Edits to a minibinder against a Sesamum endonuclease/exonuclease/phosphatase domain

A tryptophan on a β-strand marks the binding site on the target, an endonuclease/exonuclease/phosphatase domain-containing protein from Sesamum. The starting design, an 89-residue minibinder, pairs one of its own strands with that strand. All structures and outcomes described here are model predictions, and none is an experimental measurement.

Target sequence: MKILSWNCQGLGSSWTVRNLVELVKLHNPGLVFLFETKSKYRRYDRLKECLNYHGMGVESQGRSGGLLMLWCKDVEVWIQSYCSHHIDASVKGDVDEDRWRITGIYGHPEVSKCKETWQLLRYLSKLSIRPWMCVGDFNEIRLQHAPWLGLN

Starting binder sequence: MPLIIDLEEFKKLKGKPKKIIELAEEKGYPVEKETDEDGNLVVYFYEDPDSKIPNIKIADEDGRFQLIIDLNNSEKALKILKKFLKELE

Modelled complex:
């Protein structure tokens, strides 16, 4: 199963939506994470119908944020938790009996809030004994001197 | 930029952090290893040798496997890791 992850910088652009459709046709991903959708549930519903995918999203706050997870109909997904900065899911494919925990995380772009990103990551890292894949857009501020990814 | 990950390929990392470290050292690729507070092996994979922040973290503790990937600047590191997995087959 392939996972497509993309900071799309808004789903309001027809160019962005066309590129997403082309990427989905090209790669046939089982799972898609979109960050910075800048969109609401109505646009998420239209995109789910267009791609014939299931989906779960978190609406943007004003003109900032927004997360969307999409998955193929033959992939079983259980949403474990979510907030404005993450979607955490348990995932099972058709032939794979093992469940994986897969998380999309979007880091805070503001320097004053980078600690919250590390705290979220540390919290999520301890929730389950299942094999875990986390794909994150940690933004440019990830280069600060604070411990990275909860490694210290 | 969109990132494409084949989960089936990267599942093979489970149980192999020591072998990945050995291959990286043999090939001169920038990796770092540590033992966490609980005694578990953690491997950090870097896009380039001068980076202070890892692009990929691999941890395998007590049967729990964790793979953390930065969406930004990880394409080269992922390609190298994929090559390592093919050599371990």

The tryptophan is target W132. Binder F65, L67 and I69, on strand 5, make backbone hydrogen bonds with target W132, C134 and G136, while binder strand 1 pairs with the target's N-terminal strand. Each trial edits the binder and is compared with the current lead, initially the starting design.

Trial 1. The edit is I5M, on strand 1, where isoleucine pairs with the backbone of target I3 and rests against target M133. Predicted binding is stronger, and this variant becomes the current lead. Methionine keeps both interactions. Binder F10 settles onto target W100, P131 and W132, while binder L7, K11 and I53 give up contacts. The unbranched, flexible side chain may let the neighbouring helix seat better on this nonpolar patch.

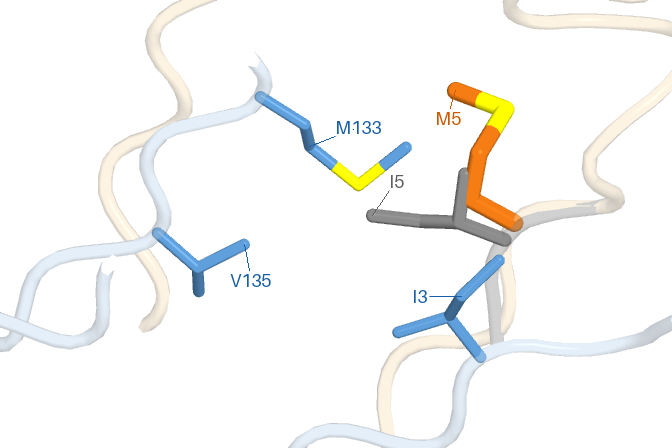
I5M, with the old side chain in gray, the new one in orange, and target I3, M133 and V135 in blue. In every panel, a dashed line is a polar contact in that particular model; the text counts only contacts that most of the models share.

Trial 2. I69K replaces a strand 5 residue whose backbone bonds to target C134 and G136. Computed binding goes down sharply, and the edit is dropped. The binder shifts position, and lysine only grazes target C134, G136 and F138, with both hydrogen bonds gone. Binder D70 also comes near the like-charged target D137. A charged side chain probably fits poorly here and unsettles the strand pairing.

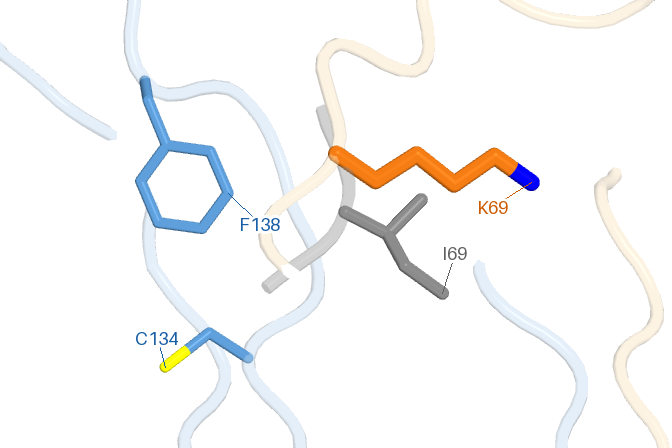
I69K beside target C134 and F138.

Trial 3. On strand 1, I4L alters a side chain lying against target K2, L4 and H27. Predicted binding is about the same, so I4 stays. Leucine meets the same three residues, suggesting that either aliphatic shape serves.

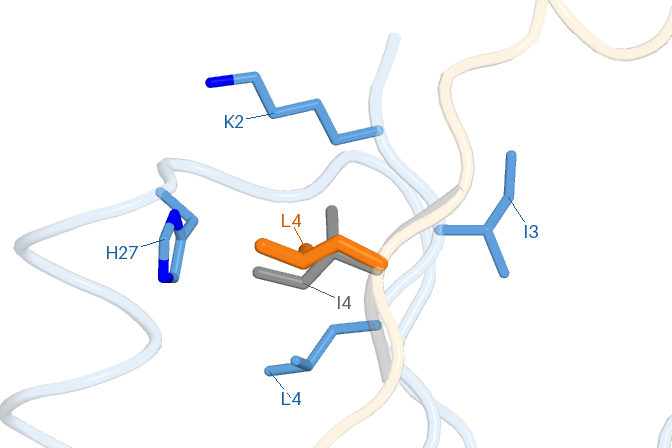
I4L with target K2, I3, L4 and H27.

Trial 4. P54V edits a loop proline that rests on target W148 and hydrogen-bonds to it through the backbone. The edit is predicted to destabilize the complex and is not kept. Valine contacts target L143 instead, and binder F10 leaves target W100, P131 and W132, although binder M5, L7 and K11 gain contacts. Proline's rigidity may hold the loop in a shape that suits the wider interface.

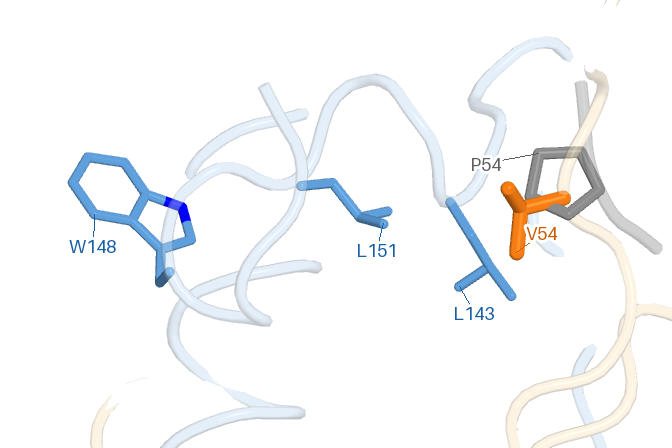
P54V near target L143, W148 and L151.

Trial 5. V42A shortens a strand 3 residue that has no consistent contact with the target. Computed binding goes up, and the current lead now carries I5M+V42A. Alanine packs against target L151, so the smaller side chain plausibly makes room for the target's C-terminal loop against the binder's sheet. Binder I53 regains target L143 and binder L71 meets target D137, while binder Q66 loses its hydrogen bond to target S125.

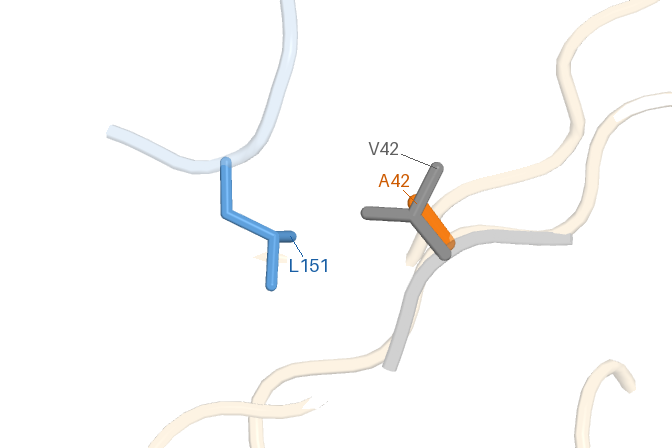
V42A next to target L151.

Trial 6. N73L changes a residue in the loop after strand 5 that makes no lasting target contact. Predicted binding is weaker, and N73 is retained. Leucine finds no partner either, while nearby binder L71 gains a contact with target G136 but loses target W6, N7 and D137. The effect seems indirect: a hydrophobic side chain here may distort the loop that positions L71.

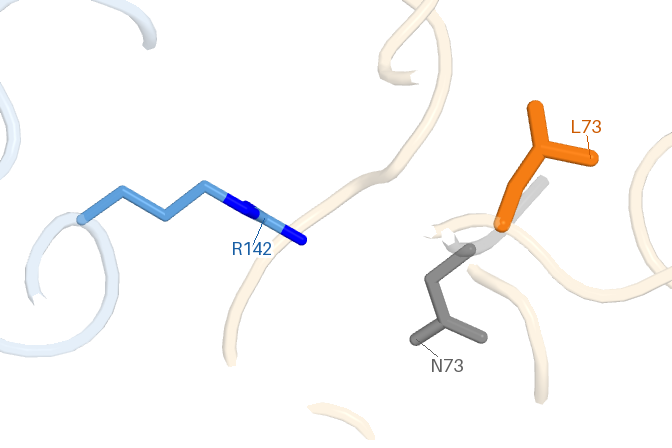
N73L and target R142.

Trial 7. In the same loop, N72S replaces an asparagine that hydrogen-bonds to target D137. Computed binding holds level, and the current lead stands. Serine only brushes target G136 and D137, so the lost hydrogen bond appears to contribute little.

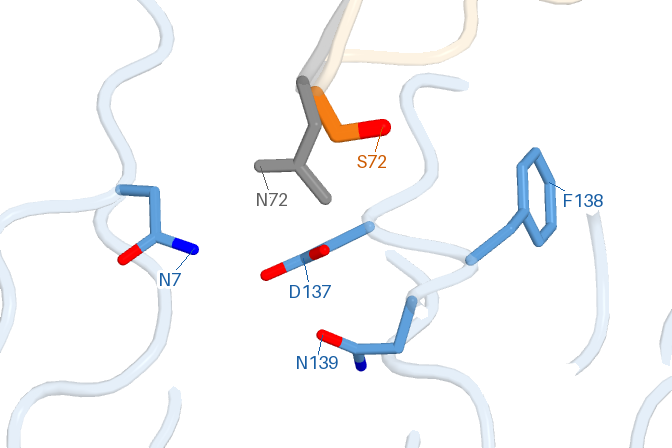
N72S among target N7, D137, F138 and N139.

Trial 8. K11S edits helix 1, where the lysine of the current lead forms a salt bridge with target D98. Computed binding goes down, and the lysine is kept. Serine hardly reaches target W100 and makes no bridge. Binder F10 loses target P131 and W132, though binder M5 and L7 gain contacts. A short, neutral side chain may anchor this helix less well.

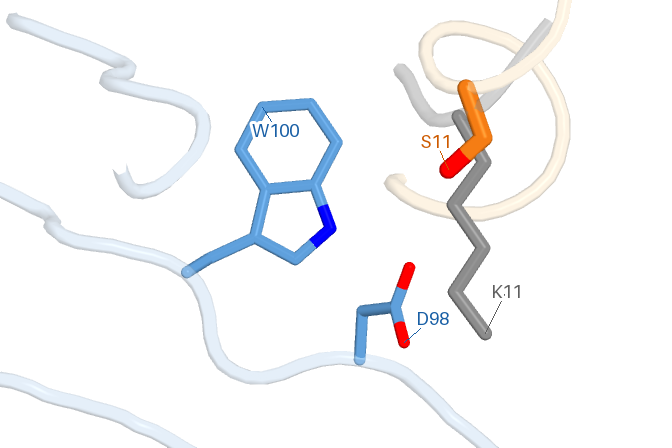
K11S with target D98 and W100.

Trial 9. F10W enlarges the helix 1 ring that nestles among target W100, P131, W132 and M133. This is predicted to destabilize the complex, so F10 remains. Tryptophan keeps only a glancing contact with target M133. The indole is probably too large for a hollow that accommodates a phenyl ring.

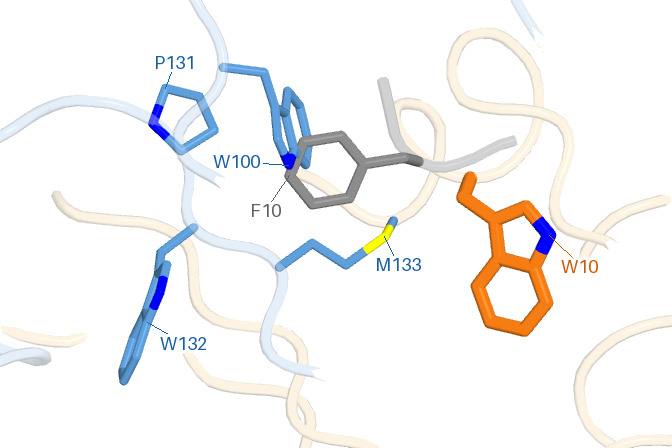
F10W against target W100, P131, W132 and M133.

Trial 10. P54L returns to the loop proline, which in the current lead only skims target W148. Predicted binding is much weaker, and the edit is discarded. Leucine packs against target W118, F138, I141 and L143 and forms a backbone hydrogen bond with I141. As with valine, however, binder F10 comes away from target W100, P131 and W132. Both replacements may reshape the loop, gaining local contacts at a cost to the overall fit.

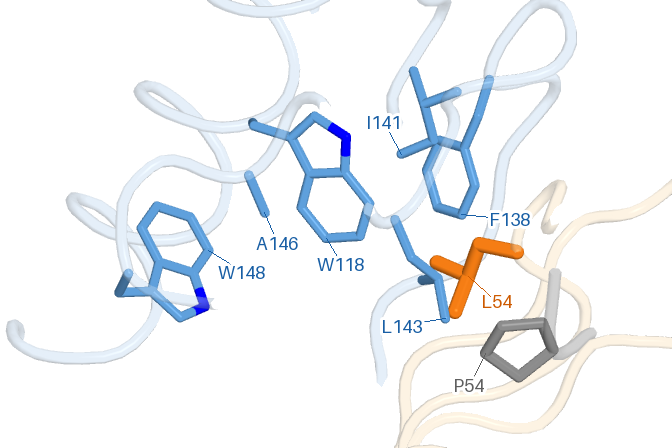
P54L with target W118, F138, I141, L143, A146 and W148.

Trial 11. N73Q lengthens the loop asparagine that sits clear of the target. Predicted binding is essentially unchanged, and the edit is not adopted. Glutamine also stays clear, and binder L71 loses target D137 but keeps W6 and N7. Set beside N73L, this suggests that polarity matters more here than exact length.

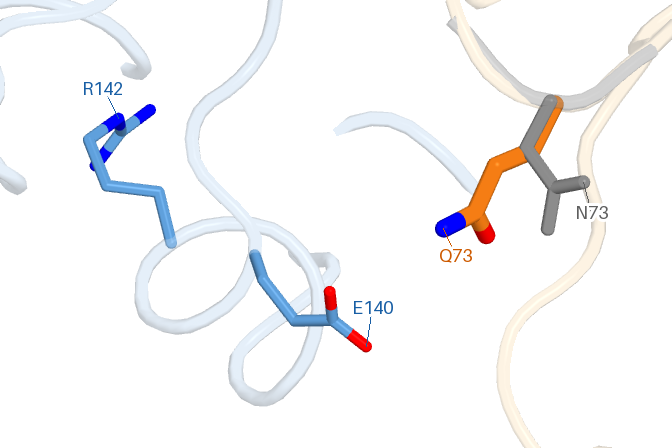
N73Q near target E140 and R142.

Trial 12. K11R exchanges the lysine that bridges to target D98 for another basic residue. Computed binding stays where it was, as does the current lead. Arginine lies against target D98 without a clear salt bridge. Given the serine result, a long, positive side chain seems to suffice, even without that particular bond.

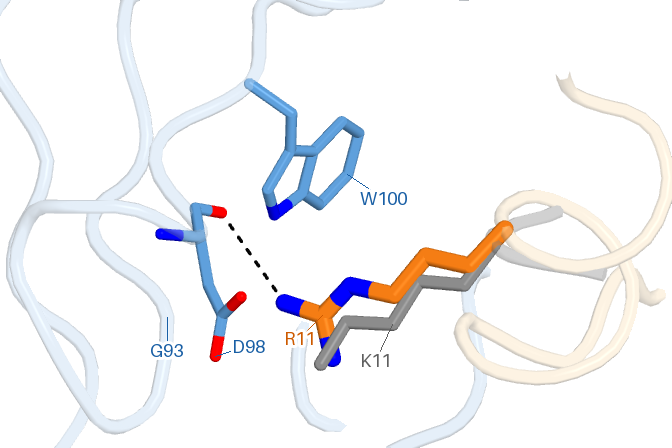
K11R with target G93, D98 and W100.

Trial 13. I53T alters a loop residue resting on target L143. No appreciable change in stability is predicted, and I53 stays. Threonine contacts target R142 and H145 instead, apparently an even trade of a nonpolar neighbour for more polar ones.

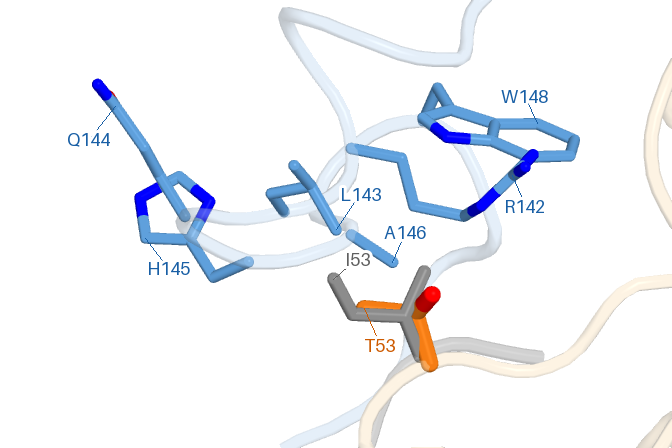
I53T alongside target residues R142 through A146 and W148.

Trial 14. L3F changes a strand 1 residue that bonds to target S5 through its backbone. Predicted binding is similar, and the edit is set aside. Phenylalanine keeps that bond, consistent with a position that works through its main chain. Further off, binder L71 loses target N7 and D137, and binder D70 bonds to the backbone of target F138 while nearing the like charge of D137.

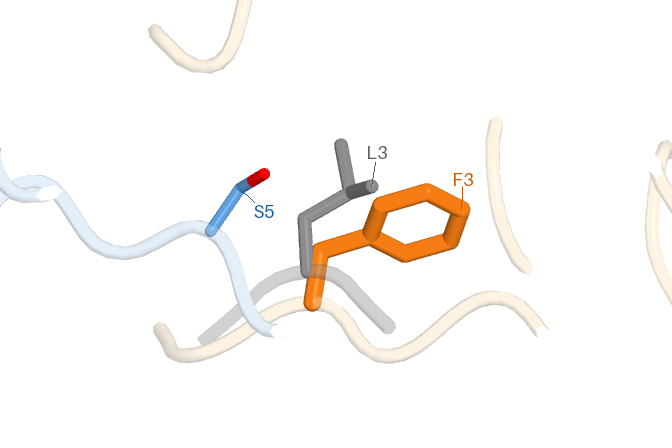
L3F beside target S5.

Trial 15. On strand 2, D36S trims an aspartate that touches target L151. Computed binding is little altered, leaving the current lead in place. Serine makes no consistent contact, but other binder residues still surround target L151, which may explain the tolerance.

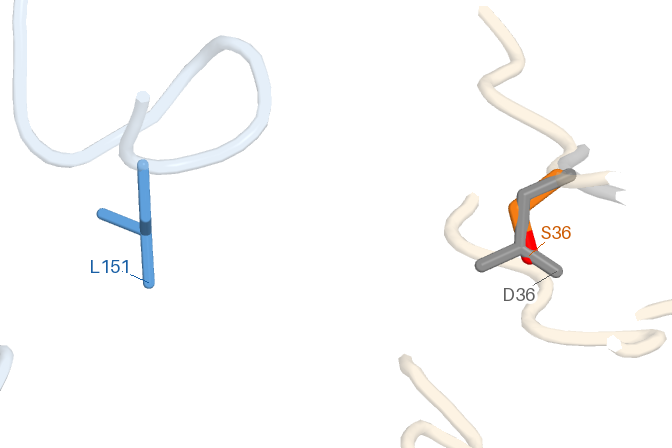
D36S and target L151.

Trial 16. D6N removes a charge on strand 1, at a residue in light contact with target M1, K2 and I3. The edit is predicted to leave stability much the same and is not carried forward. Asparagine still grazes target M1 and I3, so the negative charge seems to add little despite the nearby lysine.

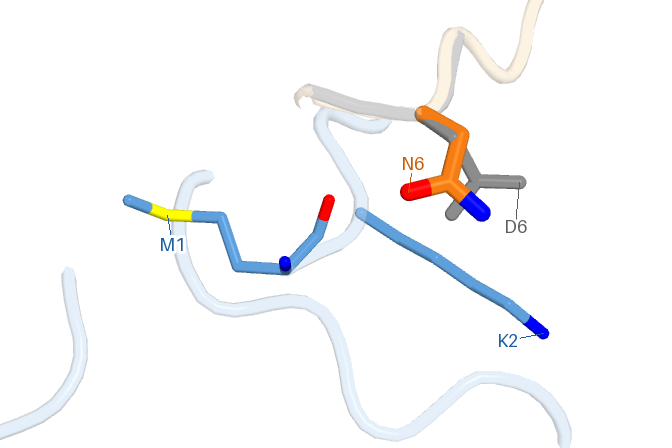
D6N near target M1 and K2.

Trial 17. N55S shortens a strand 4 residue at the fringe of target W148. Predicted binding is again about level, and N55 is kept. Serine sits loosely by target R142 and W148, and neither side chain appears to supply much of the interface.

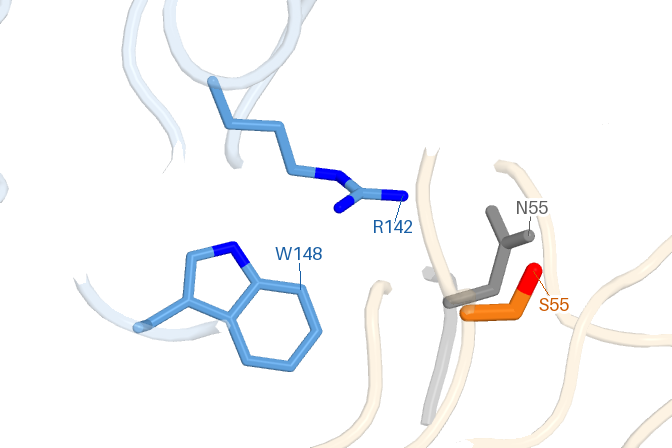
N55S with target R142 and W148.

The best design overall is I5M+V42A. Its predicted binding is much stronger than that of the starting design, and its interface is modelled with confidence.

Final binder sequence: MPLIMDLEEFKKLKGKPKKIIELAEEKGYPVEKETDEDGNLAVYFYEDPDSKIPNIKIADEDGRFQLIIDLNNSEKALKILKKFLKELE

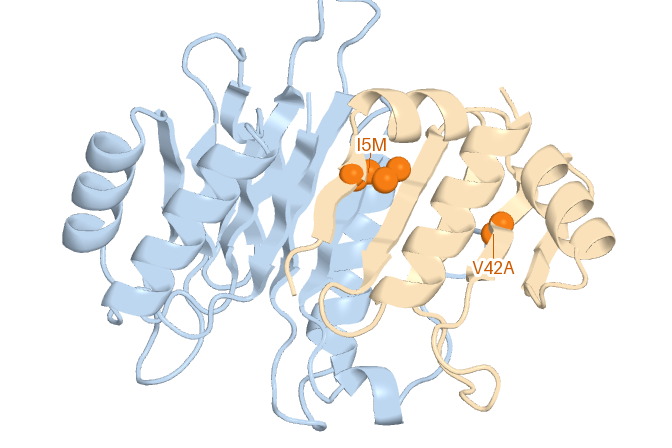
The final complex, with the target in pale blue, the binder in pale orange and the side chains that differ from the start as orange spheres.

For this target, the predictions favor a binder that pairs backbone with two strands: binder L3, M5 and L7 along target S5, I3 and M1, and binder F65, L67 and I69 along target W132, C134 and G136. They favor methionine over isoleucine at binder position 5, against target M133, and a phenylalanine at 10 among target W100, P131, W132 and M133. Binder position 11 suits a long, basic side chain near target D98, and 42 a small one that leaves room for target L151. Proline is preferred at binder position 54, and a polar amide at 73, close to where binder L71 meets target W6 and F35. Binder positions 3, 4, 6, 36, 53, 55 and 72 tolerate the substitutions tried. The changes to avoid, by these predictions, are above all lysine at 69 and leucine at 54, followed by valine at 54, tryptophan at 10, serine at 11 and leucine at 73.